# Fitting a minibinder to a sigma subunit

The surface in question is a mostly helical patch on the sigma subunit of DNA-directed RNA polymerase from Paenibacillaceae. It mixes leucines, isoleucines and aromatic rings with charged side chains, many of them arginines. A 63-residue minibinder covers it with two helices and the loop between them.

Target sequence: MDEMEHLVVRVQNGEVEPYGQIVETFQKPMYRYCSRLLSNAAEAEDAVQEILVKAYQNIGQYRPLVSFSSWLYKIAYHHCLHIIRQRQRHNRLLMLLRPQKYAESPEQAMDRHLFDEPLAVALSRLKAEERNLLVLRIFEEQSFAEMAAILGKNTDTVKKRYQRTIIKLTNMLQAHREGEENWTSASLLKKNG

Starting binder: DDEDDDLEAFVTEILLKGYLNIGYSPEEKREVLERKYRKYKSRKKKSEQEKKLLKYIERELKE

This is the structural model for those sequences.
Amino acid sequence: MDEMEHLVVRVQNGEVEPYGQIVETFQKPMYRYCSRLLSNAAEAEDAVQEILVKAYQNIGQYRPLVSFSSWLYKIAYHHCLHIIRQRQRHNRLLMLLRPQKYAESPEQAMDRHLFDEPLAVALSRLKAEERNLLVLRIFEEQSFAEMAAILGKNTDTVKKRYQRTIIKLTNMLQAHREGEENWTSASLLKKNG
Amino acid sequence: DDEDDDLEAFVTEILLKGYLNIGYSPEEKREVLERKYRKYKSRKKKSEQEKKLLKYIERELKE
């Protein structure tokens, strides 16, 4: 049993003070995870606070069949997914009331700010579940087994979905690169000439 | 498989360029880059995309 698991057991037994150490360990990684998933710093700050409160309230249900980290990321993902779905519902309502067809969602605007425009567009077209797979694997450096524990799915399913997501993103980027080459060639001639 | 590893390296490079700076201190950024470097450097046979990713990481680590 590792040091984190010892802290968790103490909290489960009614001690409050060890939870401060759990918060200190996970607050920063959770902020980074939520920031990348939500593409919104203010929402990420609020989400982390709510996730850590929810984890405390439900810590008695944690069983060490998976790591505490995986259990916490499960709570974090579901909380962020709820936020994303509410955002999407709100944006659909705004489009219905004022159909300015291509108003960007806040998520799309944040992605474009973080990346080159073609990448921002490609990332905006990924489902929340697909973005989560990329963030967990590449930035949170989770194994497929750990991701499976987080998502409540078997490892083969998670691996196949991740592989499909990699292919999907690659295809979107290749299509944008072809269009960009035409525009970029004109721009380069102008700059050099 | 080898094709899956090549595509993952391509996507990894692109996501590092965009997401690496969000929420990381310079030390944390260096640590993430060093872990990625060790992962790909240790492979005996490397695809062209894996070689490209390693060069990107080396450049970032010099800064």

Every structure here is computed, and every verdict on binding comes from a prediction of the interface, not a measurement. Each trial makes its swaps in the binder, building on the best design so far.

## D4V and L16V

What do two valines do in the first helix? D4 hydrogen-bonds to the target's Q163, and L16 rests against its F139.

The modelled interface deteriorates, so neither swap stays. Both valines keep their neighbours, but the hydrogen bond is gone. That loss, or valine's poor fit in helices, may be the cause.

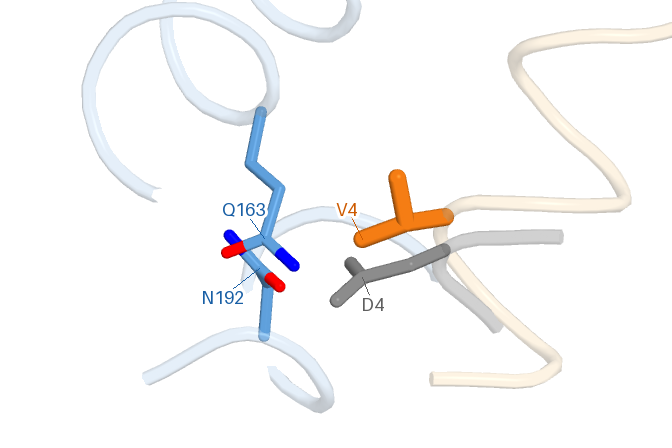
D4V near target Q163 and N192, with the old side chain gray, the new one orange and target residues blue. Here and below, any dashes link polar atoms that lie close in one sampled model; some don't hold up in repeat predictions, and the text doesn't count them.

## E8M and R35Y

Can uncharged residues replace two charged ones? E8, in the first helix, hydrogen-bonds to target Y162. R35, in the second, forms a salt bridge with target E141.

This pair is expected to hurt badly and is dropped. The binder has no reliable placement, so its contacts cannot be read, though neither newcomer could form the same polar link.

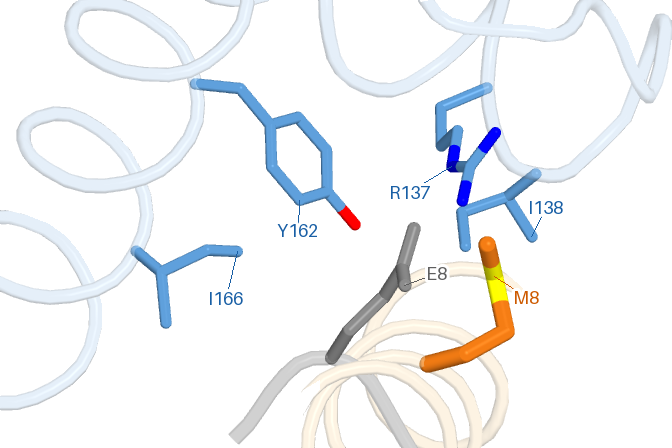
E8M with target R137, I138, Y162 and I166.

## E8Y, L16R and R35K

What about a ring at 8 and positive charges at 16 and 35? The outgoing residues meet the target's Y162, F139 and E141, respectively.

The modelled interface deteriorates sharply, and the swaps are discarded. No dependable pose emerges. Lysine preserves the charge at 35, so suspicion falls more on the other two.

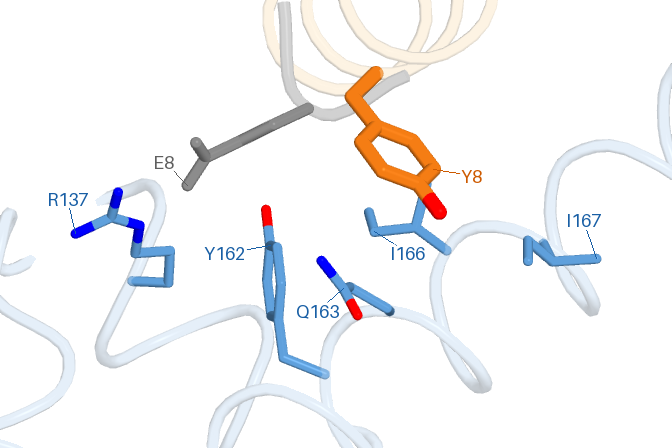
E8Y among target R137, Y162, Q163, I166 and I167.

## E8R and Y24P

How does a charge reversal combine with a proline in the loop? E8 bonds to target Y162, while Y24 lies against target R32 and R36.

These swaps are expected to hurt a great deal and are left behind. The binder's position becomes uncertain. Arginine cannot accept a hydrogen bond as glutamate does, and proline may bend the loop.

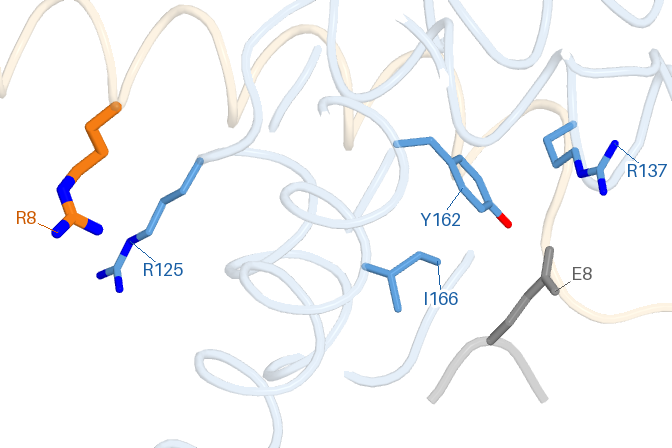
E8R laid onto the earlier design's pose, with target R125, R137, Y162 and I166.

## F10L and Y19F

Can the first helix's aromatics be trimmed? F10 covers target T170 and L173. Y19 sits against target R36, F115 and F139, and its backbone hydrogen-bonds to that arginine.

The modelled interface deteriorates, and the starting design stands. L10 no longer reaches L173, while F19 keeps the backbone bond and trades F115 for target L123. Reduced coverage at 10 is a possible cause, but the swaps are not separated.

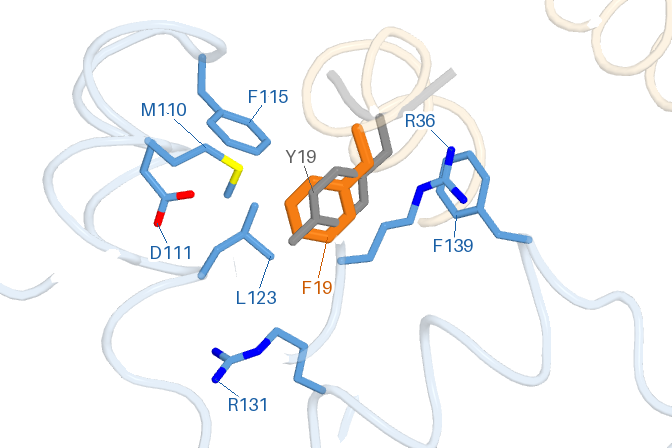
Y19F with target R36, F115, L123 and F139 among its neighbours.

## F10L, I14A and R35Y

What if two hydrophobic residues shrink while an arginine becomes tyrosine? F10 touches target T170 and L173, I14 touches target L119 and L173, and R35 pairs with target E141.

The modelled interface holds about level, and the swaps are not adopted. L10 and A14 only graze the target, and Y35 leans on E141 without a salt bridge. Compensation elsewhere may explain the tie: binder K39 now pairs with E141, and binder I22 reaches target F115. In the loop, Y24 also takes over from I22 in hydrogen-bonding to target R36.

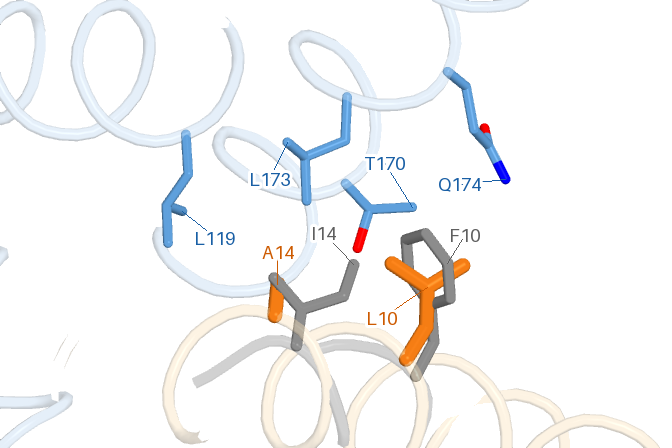
F10L and I14A beside target L119, T170, L173 and Q174.

## E28Y and K36Q

Does the second helix need these charges? E28 forms a salt bridge with target R32. K36 forms one with target E141 and hydrogen-bonds to the backbone of target I138.

The modelled interface deteriorates severely, so both charges stay. The prediction cannot settle on a pose, perhaps because the helix loses its charge pairing at both sites together.

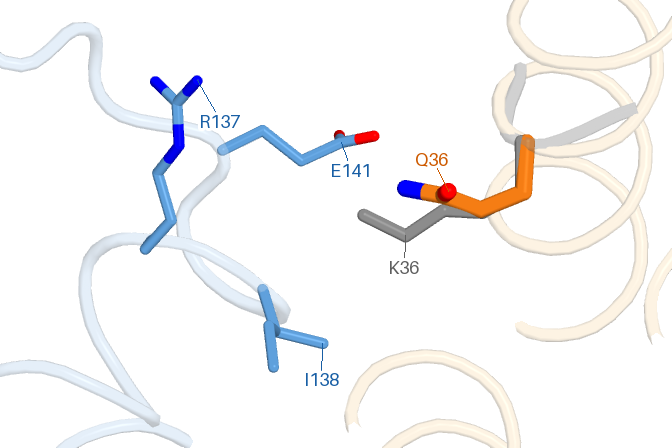
K36Q laid onto the earlier design's pose, with target R137, I138 and E141.

## D4A, E8M and Y19M

Can the first helix turn less polar? D4 and E8 hydrogen-bond to target Q163 and Y162, and Y19 nestles against target R36, F115 and F139.

The combination is expected to hurt heavily and is set aside. No trustworthy pose remains. Losing hydrogen-bonding groups and a flat ring at once may leave too little to register the helix.

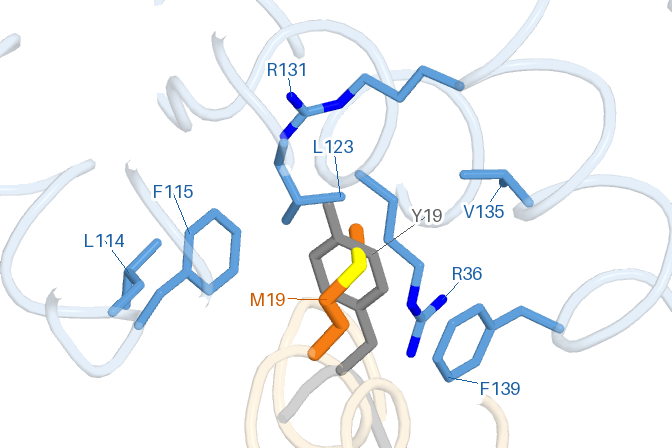
Y19M with nearby target residues including R36, F115, L123 and F139.

## L7H, E8Q and I22V

How do a histidine, an amide and a shorter loop residue fare? L7 touches target T170, and E8 bonds to target Y162. I22 lies against target S35, its backbone bonded to target R36.

The trio is expected to hurt, and the starting design remains. The pose is again uncertain. Glutamine can still hydrogen-bond, so E8's charge may matter, although either companion swap could be responsible.

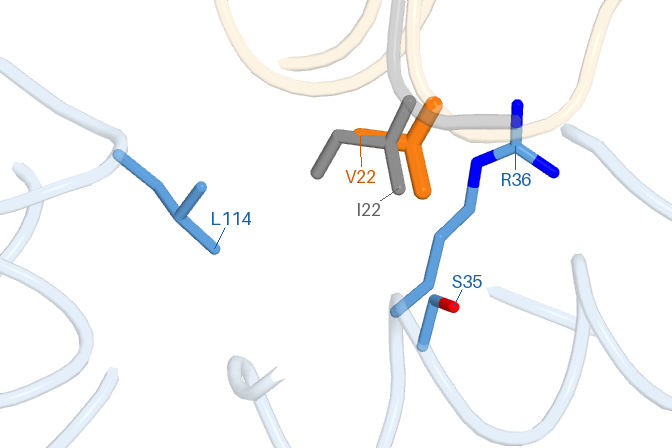
I22V near target S35, R36 and L114.

## D5E and I14E

What happens with two more glutamates in the first helix? D5 has no lasting contact with the target, while I14 touches its L119 and L173.

The modelled interface improves, making this the best design so far. E5 stays clear of the target, E14 retains L173, and binder I22 gains target F115. Glutamate suits helices better than aspartate, and its stem can lie against a leucine with the charge exposed. Either effect could contribute.

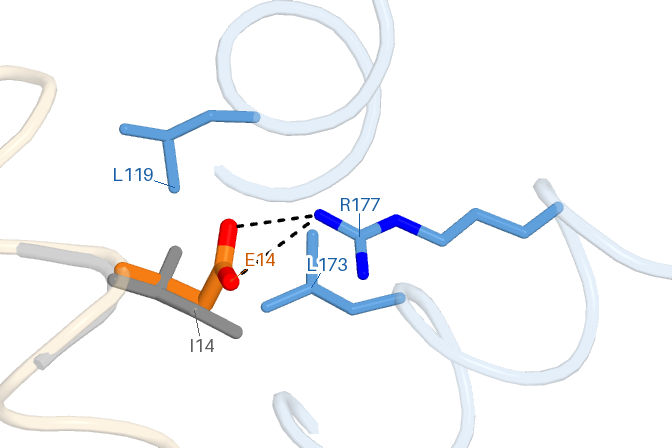
I14E with target L119, L173 and R177.

## E8I and K36R

Will a hydrophobic residue at 8 work with a larger cation at 36? E8 bonds to target Y162, while K36 engages the target's I138 backbone and E141.

The modelled interface deteriorates steeply, and both swaps are dropped. The binder shifts, putting I8 against target I166 and T170, while binder R36 adds a bond to the backbone of target F139. Binder F10 loses its hold on target T170, L173 and Q174, and E14 approaches the like-charged target D116. The shift probably costs more than the new contacts repay.

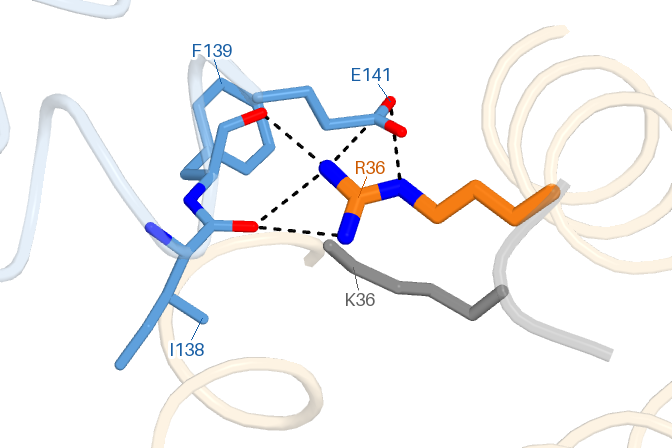
K36R beside target I138, F139 and E141.

## D1S and V32A

Can residues outside the contact surface matter? Neither D1, at the binder's tip, nor V32, in its second helix, touches the target consistently.

The pair is expected to help and joins the best design so far. Neither new residue makes a steady contact, and binder K36 even loses its salt bridge to target E141. The contacts do not explain the gain, though alanine may steady the helix.

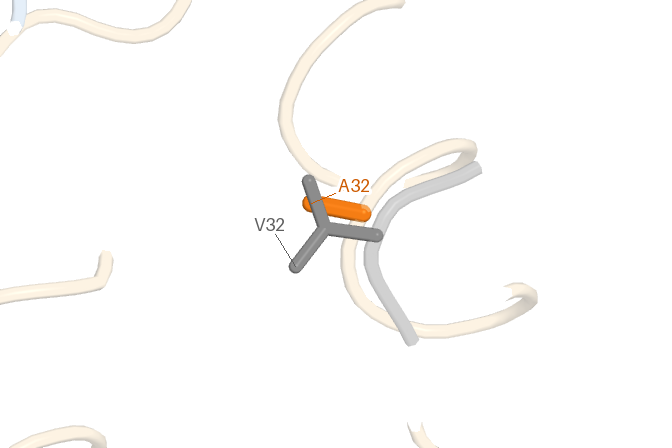
V32A, with no target residue close enough to be drawn.

## L15G, Y24L and K36F

What follows from changing both helices and the loop? L15 sits among target L134, F139 and L169. Y24 rests on target R32 and R36, and K36 bonds to the backbone of target I138.

The modelled interface deteriorates drastically, and nothing is kept. The binder lands elsewhere, with F36 against target Q49, E50 and V53, G15 skimming that region and L24 out of contact. Stripping away the central leucine plausibly undermines the original fit, though it does not change alone.

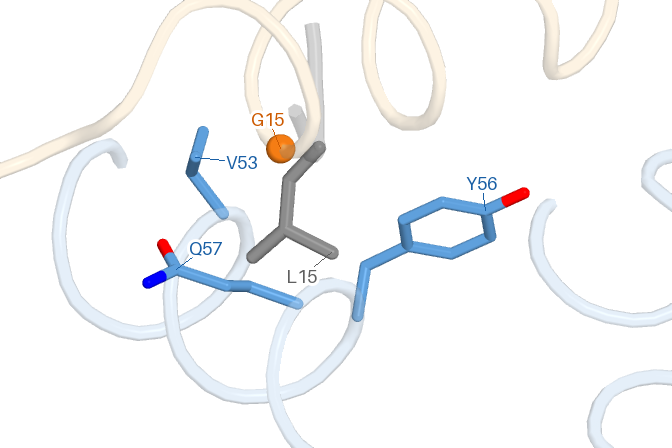
L15G, with the old binder laid onto the new pose, near target V53, Y56 and Q57.

## L7I and F10L

Are these hydrophobic residues interchangeable? L7 brushes target I166, I167 and T170, while F10 covers target T170 and L173.

These modest swaps are expected to hurt greatly and are not retained. I7 sits more firmly against I166 and T170, but L10 loses L173 and only skims T170. The missing ring may matter, yet F10L was tolerated alongside I14A and R35Y, so its cost seems to depend on context.

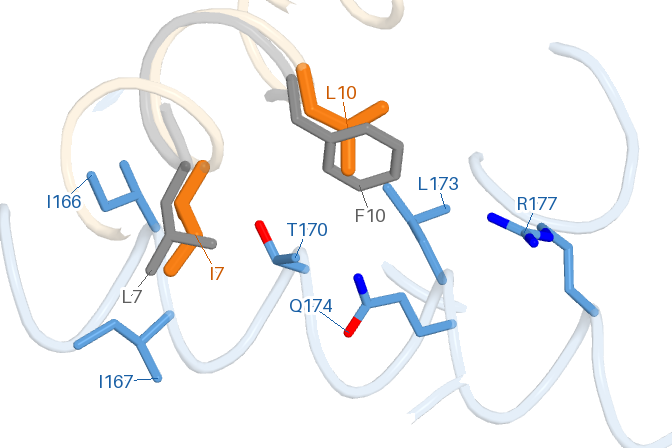
L7I and F10L with target residues including I166, T170 and L173.

## Y19F, R43K and Q49N

What do three conservative swaps do? Y19 contacts target R36, F115, L123 and F139, with hydrogen bonds to that arginine, including its backbone. Binder R43, in a loop, and Q49, in the third helix, make no steady contact.

The modelled interface improves, and all three are carried forward. F19 keeps the same neighbours and its own backbone bond, losing the bond to the target's backbone. K43 and N49 stay away. Phenylalanine may suit this largely hydrophobic pocket, but the credit is shared. Its acceptance here suggests F10L was the trouble in their earlier pairing.

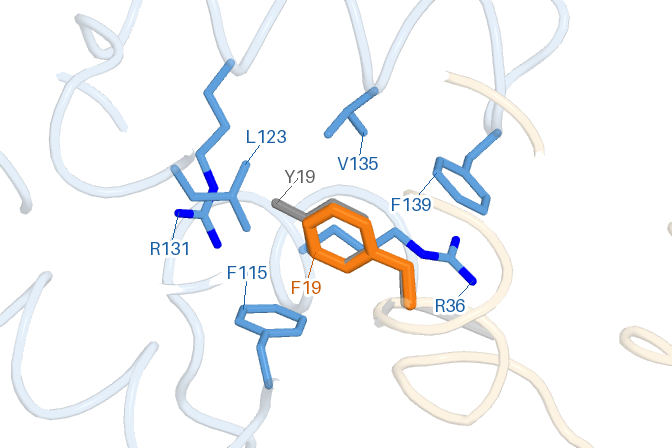
Y19F with target R36, F115, L123, R131, V135 and F139.

## The resulting design

The overall best carries D1S, D5E, I14E, Y19F, V32A, R43K and Q49N. Its interface is confidently modelled, and it is predicted to bind far better than the start.

Final binder: SDEDEDLEAFVTEELLKGFLNIGYSPEEKREALERKYRKYKSKKKKSENEKKLLKYIERELKE

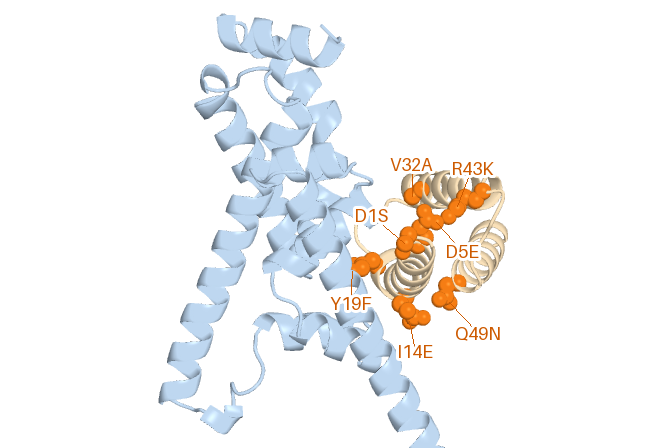
The whole complex, with the target pale blue, the binder pale orange and side chains that differ from the start as orange spheres.

## What this target wants

The predictions favor a hydrophobic face on the binder's first helix. F10 covers target T170, L173 and Q174, the untested V11 meets target I166 and L169, and L15, L16 and an aromatic ring at 19 gather around target F139. Position 14 accepts glutamate.

Polar links frame that face. The favored binder has E8 bonding to target Y162, E28 pairing with target R32, R35 pairing with target E141, and K36 reaching the target's I138 backbone. In the loop, I22 and Y24 hold the region around target R36.

The predictions argue against replacing E8 or K36, shrinking L15 or L16, or removing Y24's ring, and they counsel caution with F10. Every trial that changed E8 fared worse, though each swap had company, so these remain inferences. Small changes away from the contact surface are worth exploring, since every predicted improvement included at least one.